Biochemist: The starting design is a 71-residue minibinder: MATFFERFRRIHRQAIRARRARRPSKRSARKIKRRFRLFLRAIRADGSDSEEHEVLGILGRIYLRRVERLL

Its target is an HTH rpiR-type domain-containing protein from Erysipelotrichaceae: MYILDRLTTVFMNSYPGASSYQISAFLLKNQHKSITLTDVQLDNKISKATLVRFSQAGGFSCFPAMLRALKTEI

In silico complex, binder last:
């Protein structure tokens, strides 16, 4: 429940060129699908380090932990 | 007239506040449901295929389902 609200807030507060916009938009558009870290990197050309920073800003240790929480909440 | 982005932001804030309330209200939930329904109708009628409109449509449907579970 809370991760979806946080992703929505990130999307609403990011400019379209920012990595945060790209990550949040991708996750929201693909929330019905099985998503891996590699999928996000390849589709958006975003580094692993950036995904880790995005996840830690959301209160997660790493990006896979954030994805597990999102999948559980949906 | 407010943009779709601004319109969604206002309804979303209302929904978050209602969920955080200690005493959930069906009256409040019905009001929020109507606002999301009207929003989705307007964005579909606009017909834009931008990424912003696509994501806002998805978000509108997600939050509509959530508020319907309170009713």
């Amino acid at each position: 429940m809370y991760i979806l609200d946080r992703l929505t807030t990130v999307f609403m507060n990011s400019y379209p060129g920012a990595s945060s916009y790209q990550i949040s938009a991708f996750l929201l558009k693909n929330q019905h699908k099985s998503i891996t870290l590699t999928d996000v990197q390849l589709d958006n050309k975003i580094s692993k380090a950036t995904l880790v920073r995005f996840s830690q800003a959301g209160g997660f240790s790493c990006f896979p932990a954030m994805l597990r929480a999102l999948k559980t909440e949906i | 007239m407010a943009t779709f982005f601004e319109r969604f932001r206002r309804i979303h804030r209302q929904a978050i506040r209602a969920r955080r309330a200690r005493r959930p209200s069906k009256r409040s939930a019905r009001k929020i449901k109507r606002r999301f329904r009207l929003f989705l109708r307007a964005i579909r009628a606009d017909g834009s295929d931008s990424e912003e409109h696509e994501v806002l449509g998805i978000l509108g449907r997600i939050y509509l389902r959530r508020v319907e579970r309170l009713l």

How do they fit together?

Structural biologist: Binder helix 1 lies along target D5, T8 and M12, while helix 3 covers target F11, A25, L28 and K29 and also reaches D5 and T8. Every structure and binding outcome here is computed rather than measured. Swaps are made in the baseline, the best binder so far.

Biochemist: What do E52N and V55E do in helix 3?

Structural biologist: E52 grazes target F11 and Y21, and V55 nestles among target F11, A25, L28 and K29. Predicted binding is sharply reduced, with no reliable pose. Burying charge in a greasy patch is probably costly, though neither swap is isolated.

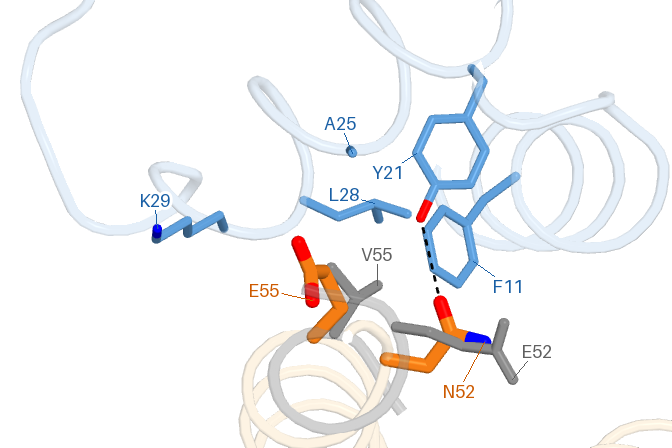
V55E and E52N near target F11, Y21, A25, L28 and K29, with old side chains gray, new ones orange and target residues blue. The close-ups each come from a single predicted structure, whose polar contacts are dashed; a bond that most other predictions lack is treated as absent in the text.

Biochemist: And R7Q, in helix 1?

Structural biologist: R7 makes no lasting target contact. The swap is predicted to be neutral, presumably because glutamine makes none either.

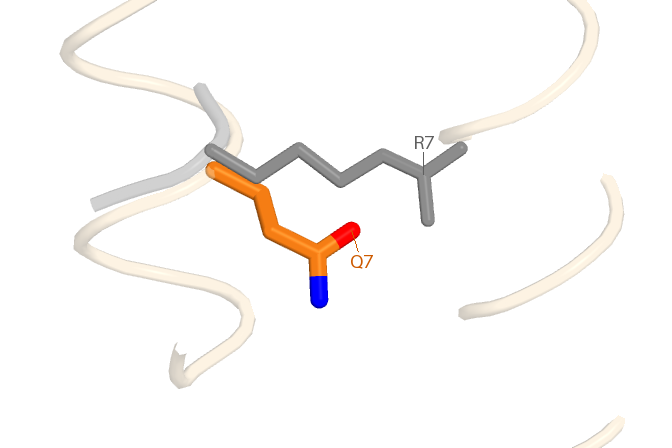
R7Q, with no target residue near enough to draw.

Biochemist: How about F5Y with E51D?

Structural biologist: F5 rests on target M12, and E51 forms a salt bridge with target K29. The pair is predicted to weaken binding. Both interactions survive, and Y5 adds a hydrogen bond to M12's backbone, so the contacts don't explain the loss.

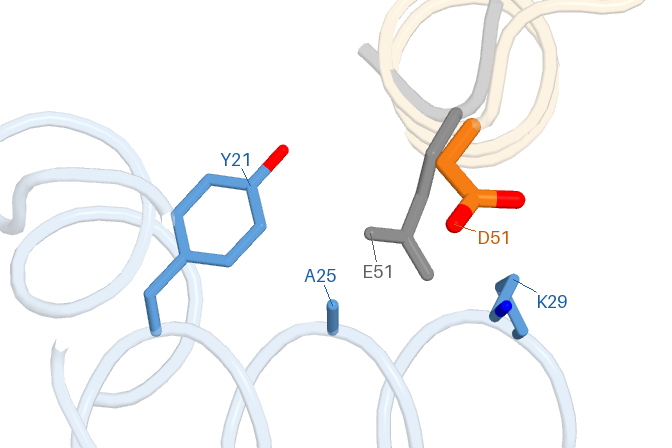
E51D beside target Y21, A25 and K29.

Biochemist: A2P with R9S?

Structural biologist: A2 sits in a loop off the interface; R9 lies against target M12 and hydrogen-bonds to its backbone. Predicted binding is unchanged. Serine only brushes M12, suggesting that bond is dispensable.

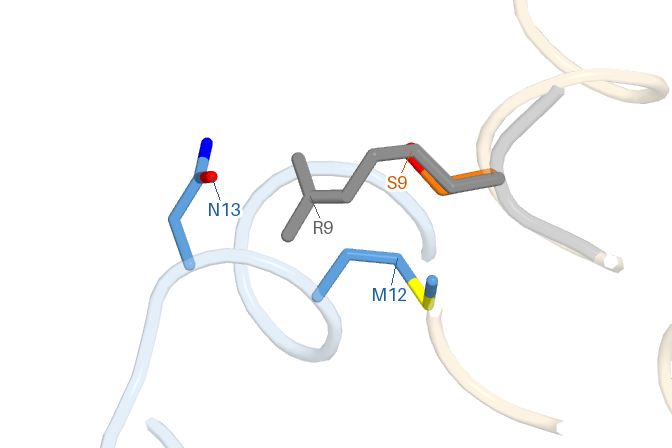
R9S near target M12 and N13.

Biochemist: What about H12Q?

Structural biologist: H12, in helix 1, leans on target T8. The calculation disfavors this swap. Glutamine still touches T8, but neighboring contacts rearrange, and binder Y63 loses its hydrogen bond to T8. A ring may seat this region better.

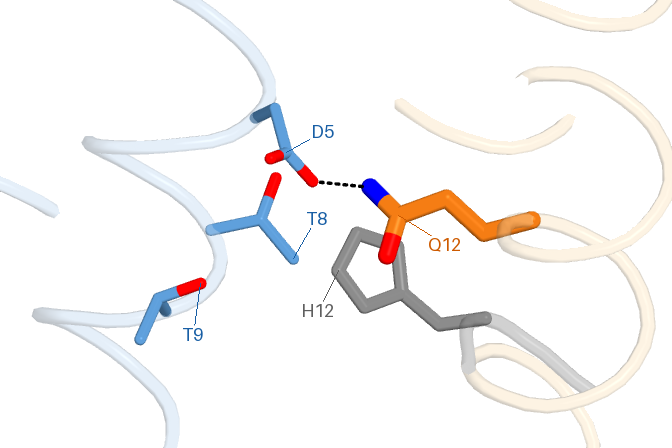
H12Q facing target D5, T8 and T9.

Biochemist: E54W together with Y63T?

Structural biologist: E54 touches target K29, while Y63 presses against target D5 and T8, hydrogen-bonding to both. This design is predicted to destabilize the complex greatly and has no dependable placement. Losing tyrosine is a plausible cause, but tryptophan could contribute.

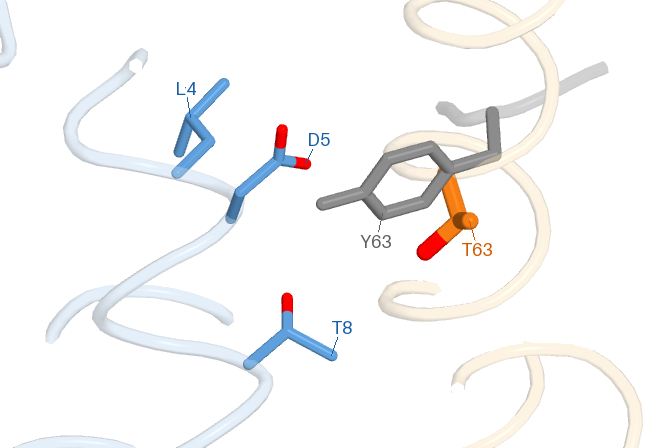
Y63T near target L4, D5 and T8.

Biochemist: And Y63R alone, replacing that partner of target D5 and T8?

Structural biologist: It is predicted to be highly deleterious, leaving the docking uncertain. Arginine could in principle pair with D5, but charge apparently cannot replace the ring and hydroxyl.

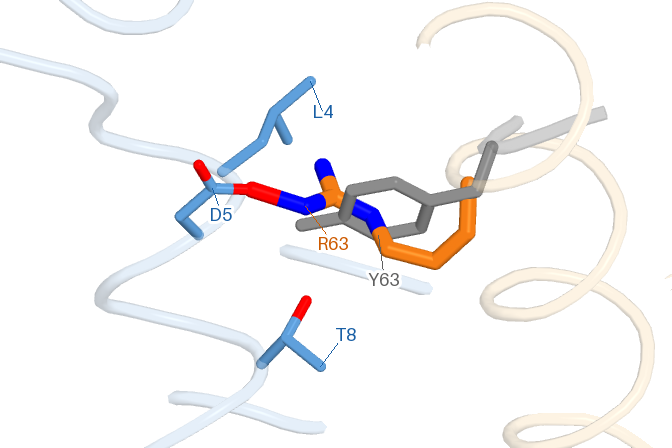
Y63R beside target L4, D5 and T8.

Biochemist: What does Y63V do at that spot?

Structural biologist: Predicted binding is greatly reduced. Valine keeps no consistent target contact, and binder H12 slips off target T8. It is probably too short to span the gap.

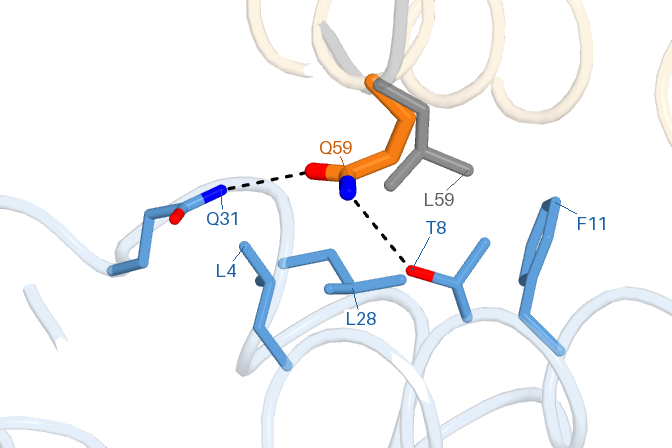
Y63V with target L4, D5 and T8.

Biochemist: And Y63L?

Structural biologist: It is predicted to weaken binding, though less than valine. Leucine reaches target M1, so extra length may partly compensate, but it cannot supply the hydroxyl's hydrogen bonds.

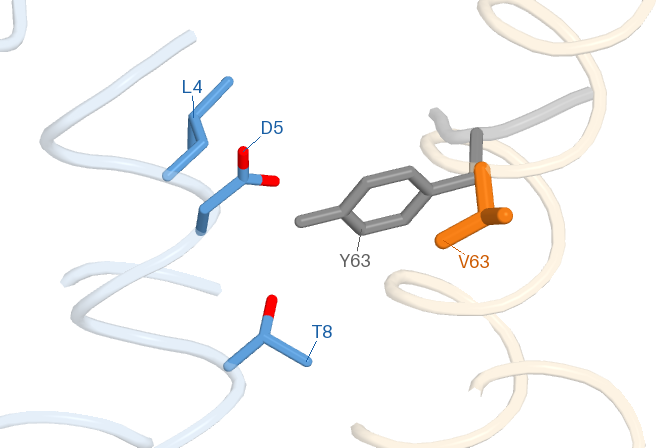
Y63L near target M1, L4, D5 and T8.

Biochemist: How does R19K with L59Q fare?

Structural biologist: R19 forms a salt bridge with target D5, and L59 sits against target T8 and L28. The design is disfavored by the calculation. Lysine keeps the bridge, while glutamine retains L28 and hydrogen-bonds to target T8 and Q31. Those bonds may not repay burying a polar group, though either swap could be responsible.

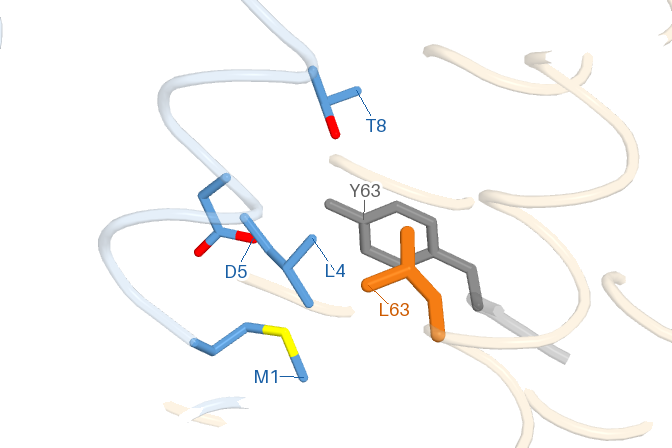
L59Q among target T8, L28 and Q31.

Biochemist: I16L with L59G?

Structural biologist: I16, in helix 1, touches target D5; L59 again covers target T8 and L28. The pair is predicted to weaken binding severely, and no convincing pose emerges. Glycine probably leaves a cavity and loosens helix 3, but I16L may also matter.

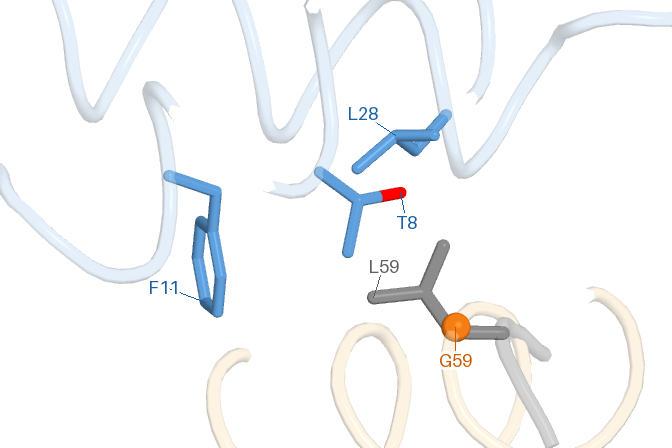
L59G beside target T8, F11 and L28.

Biochemist: What about L56V?

Structural biologist: L56 skims target F11 and M12. Predicted binding is essentially unchanged, so the starting design remains the baseline. Valine still grazes F11, and such light contact seems to tolerate trimming.

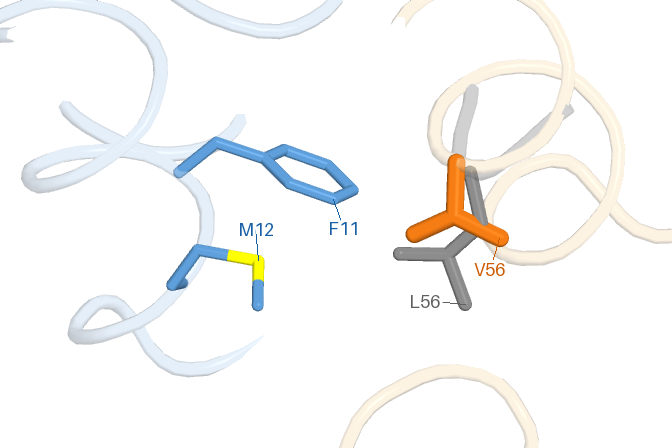
L56V near target F11 and M12.

Biochemist: H12F with R66K?

Structural biologist: H12 rests on target T8. R66 contacts target M1, hydrogen-bonds to its backbone, and forms salt bridges with target D5 and E73. Predicted binding is improved, and both swaps enter the baseline. F12 spans target T8 and M12, while K66 merely brushes target L4. Broader hydrophobic packing by phenylalanine could explain the gain, but neither swap can be credited separately.

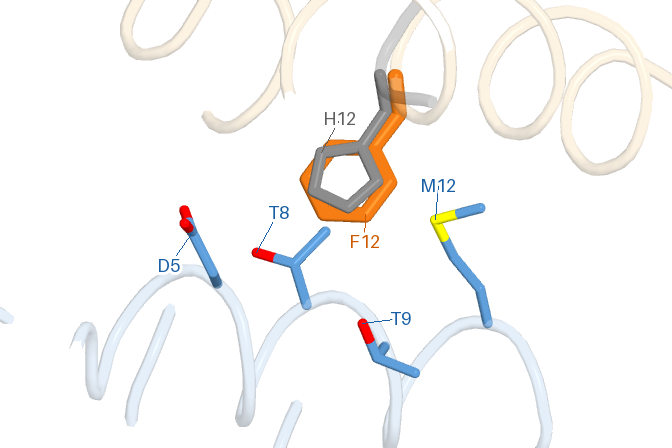
H12F facing target D5, T8, T9 and M12.

Biochemist: And F12D, changing that contact with target T8 and M12?

Structural biologist: The calculation strongly disfavors it and finds no trustworthy arrangement. Aspartate removes the ring and puts negative charge near target D5, both probably harmful.

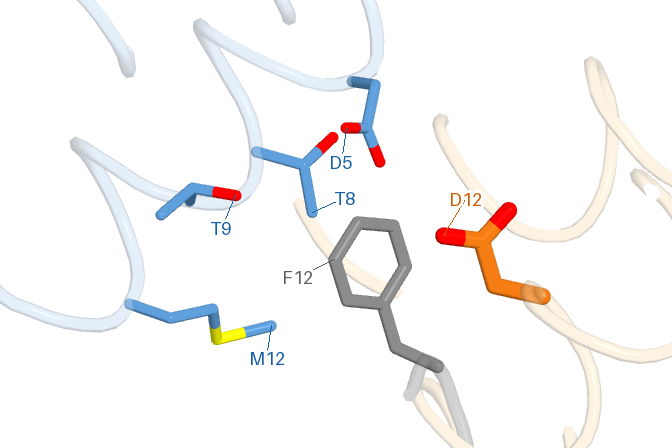
F12D near target D5, T8, T9 and M12.

Biochemist: What does I16V do, at the contact with target D5?

Structural biologist: It is predicted to destabilize the complex severely, leaving the pose unresolved. That modest contact doesn't explain why losing one carbon costs so much.

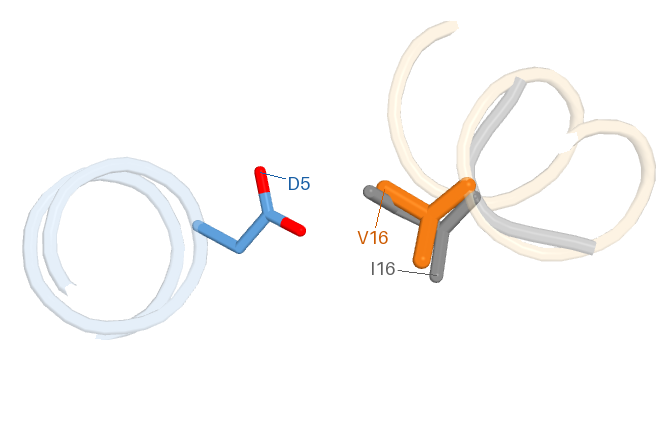
I16V beside target D5, with the variant laid onto the baseline's pose.

Biochemist: How about L59H?

Structural biologist: It replaces the leucine against target T8 and L28. Predicted binding is sharply reduced, without a credible pose. A rigid, polar ring likely fits this mostly hydrophobic site poorly.

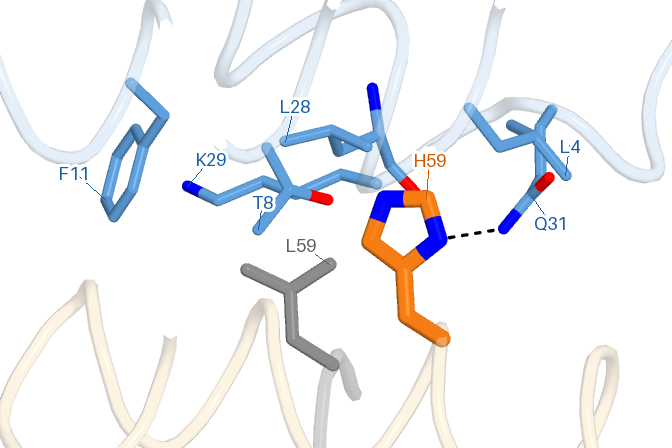
L59H among target T8, F11, L28 and Q31.

Biochemist: R9N with Y63D?

Structural biologist: R9 hydrogen-bonds to target M12's backbone, and Y63 to target D5 and T8. The combination is predicted to be strongly deleterious, with no reliable docking. Aspartate may repel D5, and the earlier swaps point toward position 63, though R9N's share is unknown.

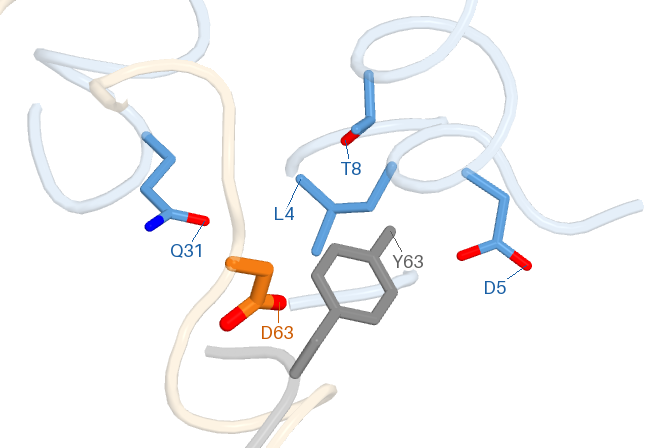
Y63D near target L4, D5, T8 and Q31, with the variant laid onto the baseline's pose.

Biochemist: And F5L?

Structural biologist: In this baseline, F5 lies against target F11 and M12. The swap is predicted to strengthen binding and is kept. Leucine retains only M12; it may fit more comfortably, but the contacts alone don't account for the gain.

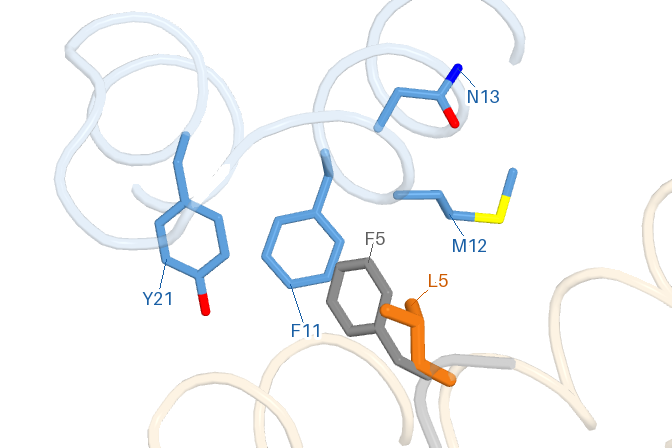
F5L beside target F11, M12, N13 and Y21.

Biochemist: Which design comes out best overall?

Structural biologist: The one carrying F5L, H12F and R66K. Its modelled interface is confident, and predicted binding is greatly improved over the start: MATFLERFRRIFRQAIRARRARRPSKRSARKIKRRFRLFLRAIRADGSDSEEHEVLGILGRIYLRKVERLL

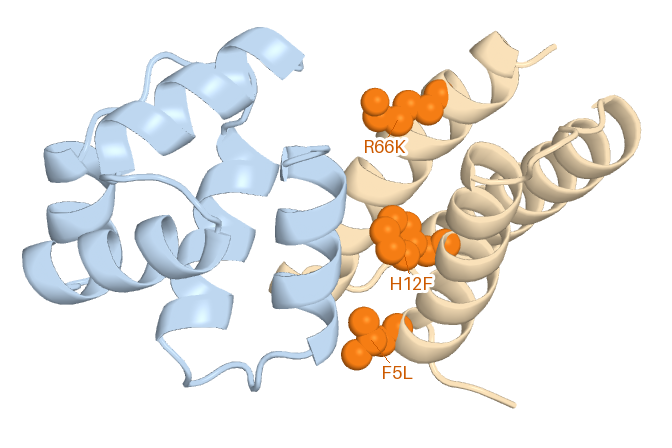
The final complex, with the target pale blue, the binder pale orange, and the side chains from F5L, H12F and R66K as orange spheres.

Biochemist: So what does this target want from a binder?

Structural biologist: The predictions favor a hydrophobic center with polar partners around it. On binder helix 1, that means leucine at 5 and phenylalanines at 8 and 12, together covering target T8 and M12, although F12 arrives alongside K66 and position 8 is never varied. On helix 3, it means nonpolar V55 and L59 against the patch around target L28, plus tyrosine at 63 to hydrogen-bond near target D5. Every replacement tried for that tyrosine is disfavored. At the edges, binder R19 and E51 complement the charges of target D5 and K29, while binder positions 2, 7, 9 and 56 appear to allow some variation.

The calculations argue against polar or charged replacements at binder positions 12 and 59, and probably 55, and against shortening I16. They also caution against chasing hydrogen bonds: designs that add them can still lose predicted affinity.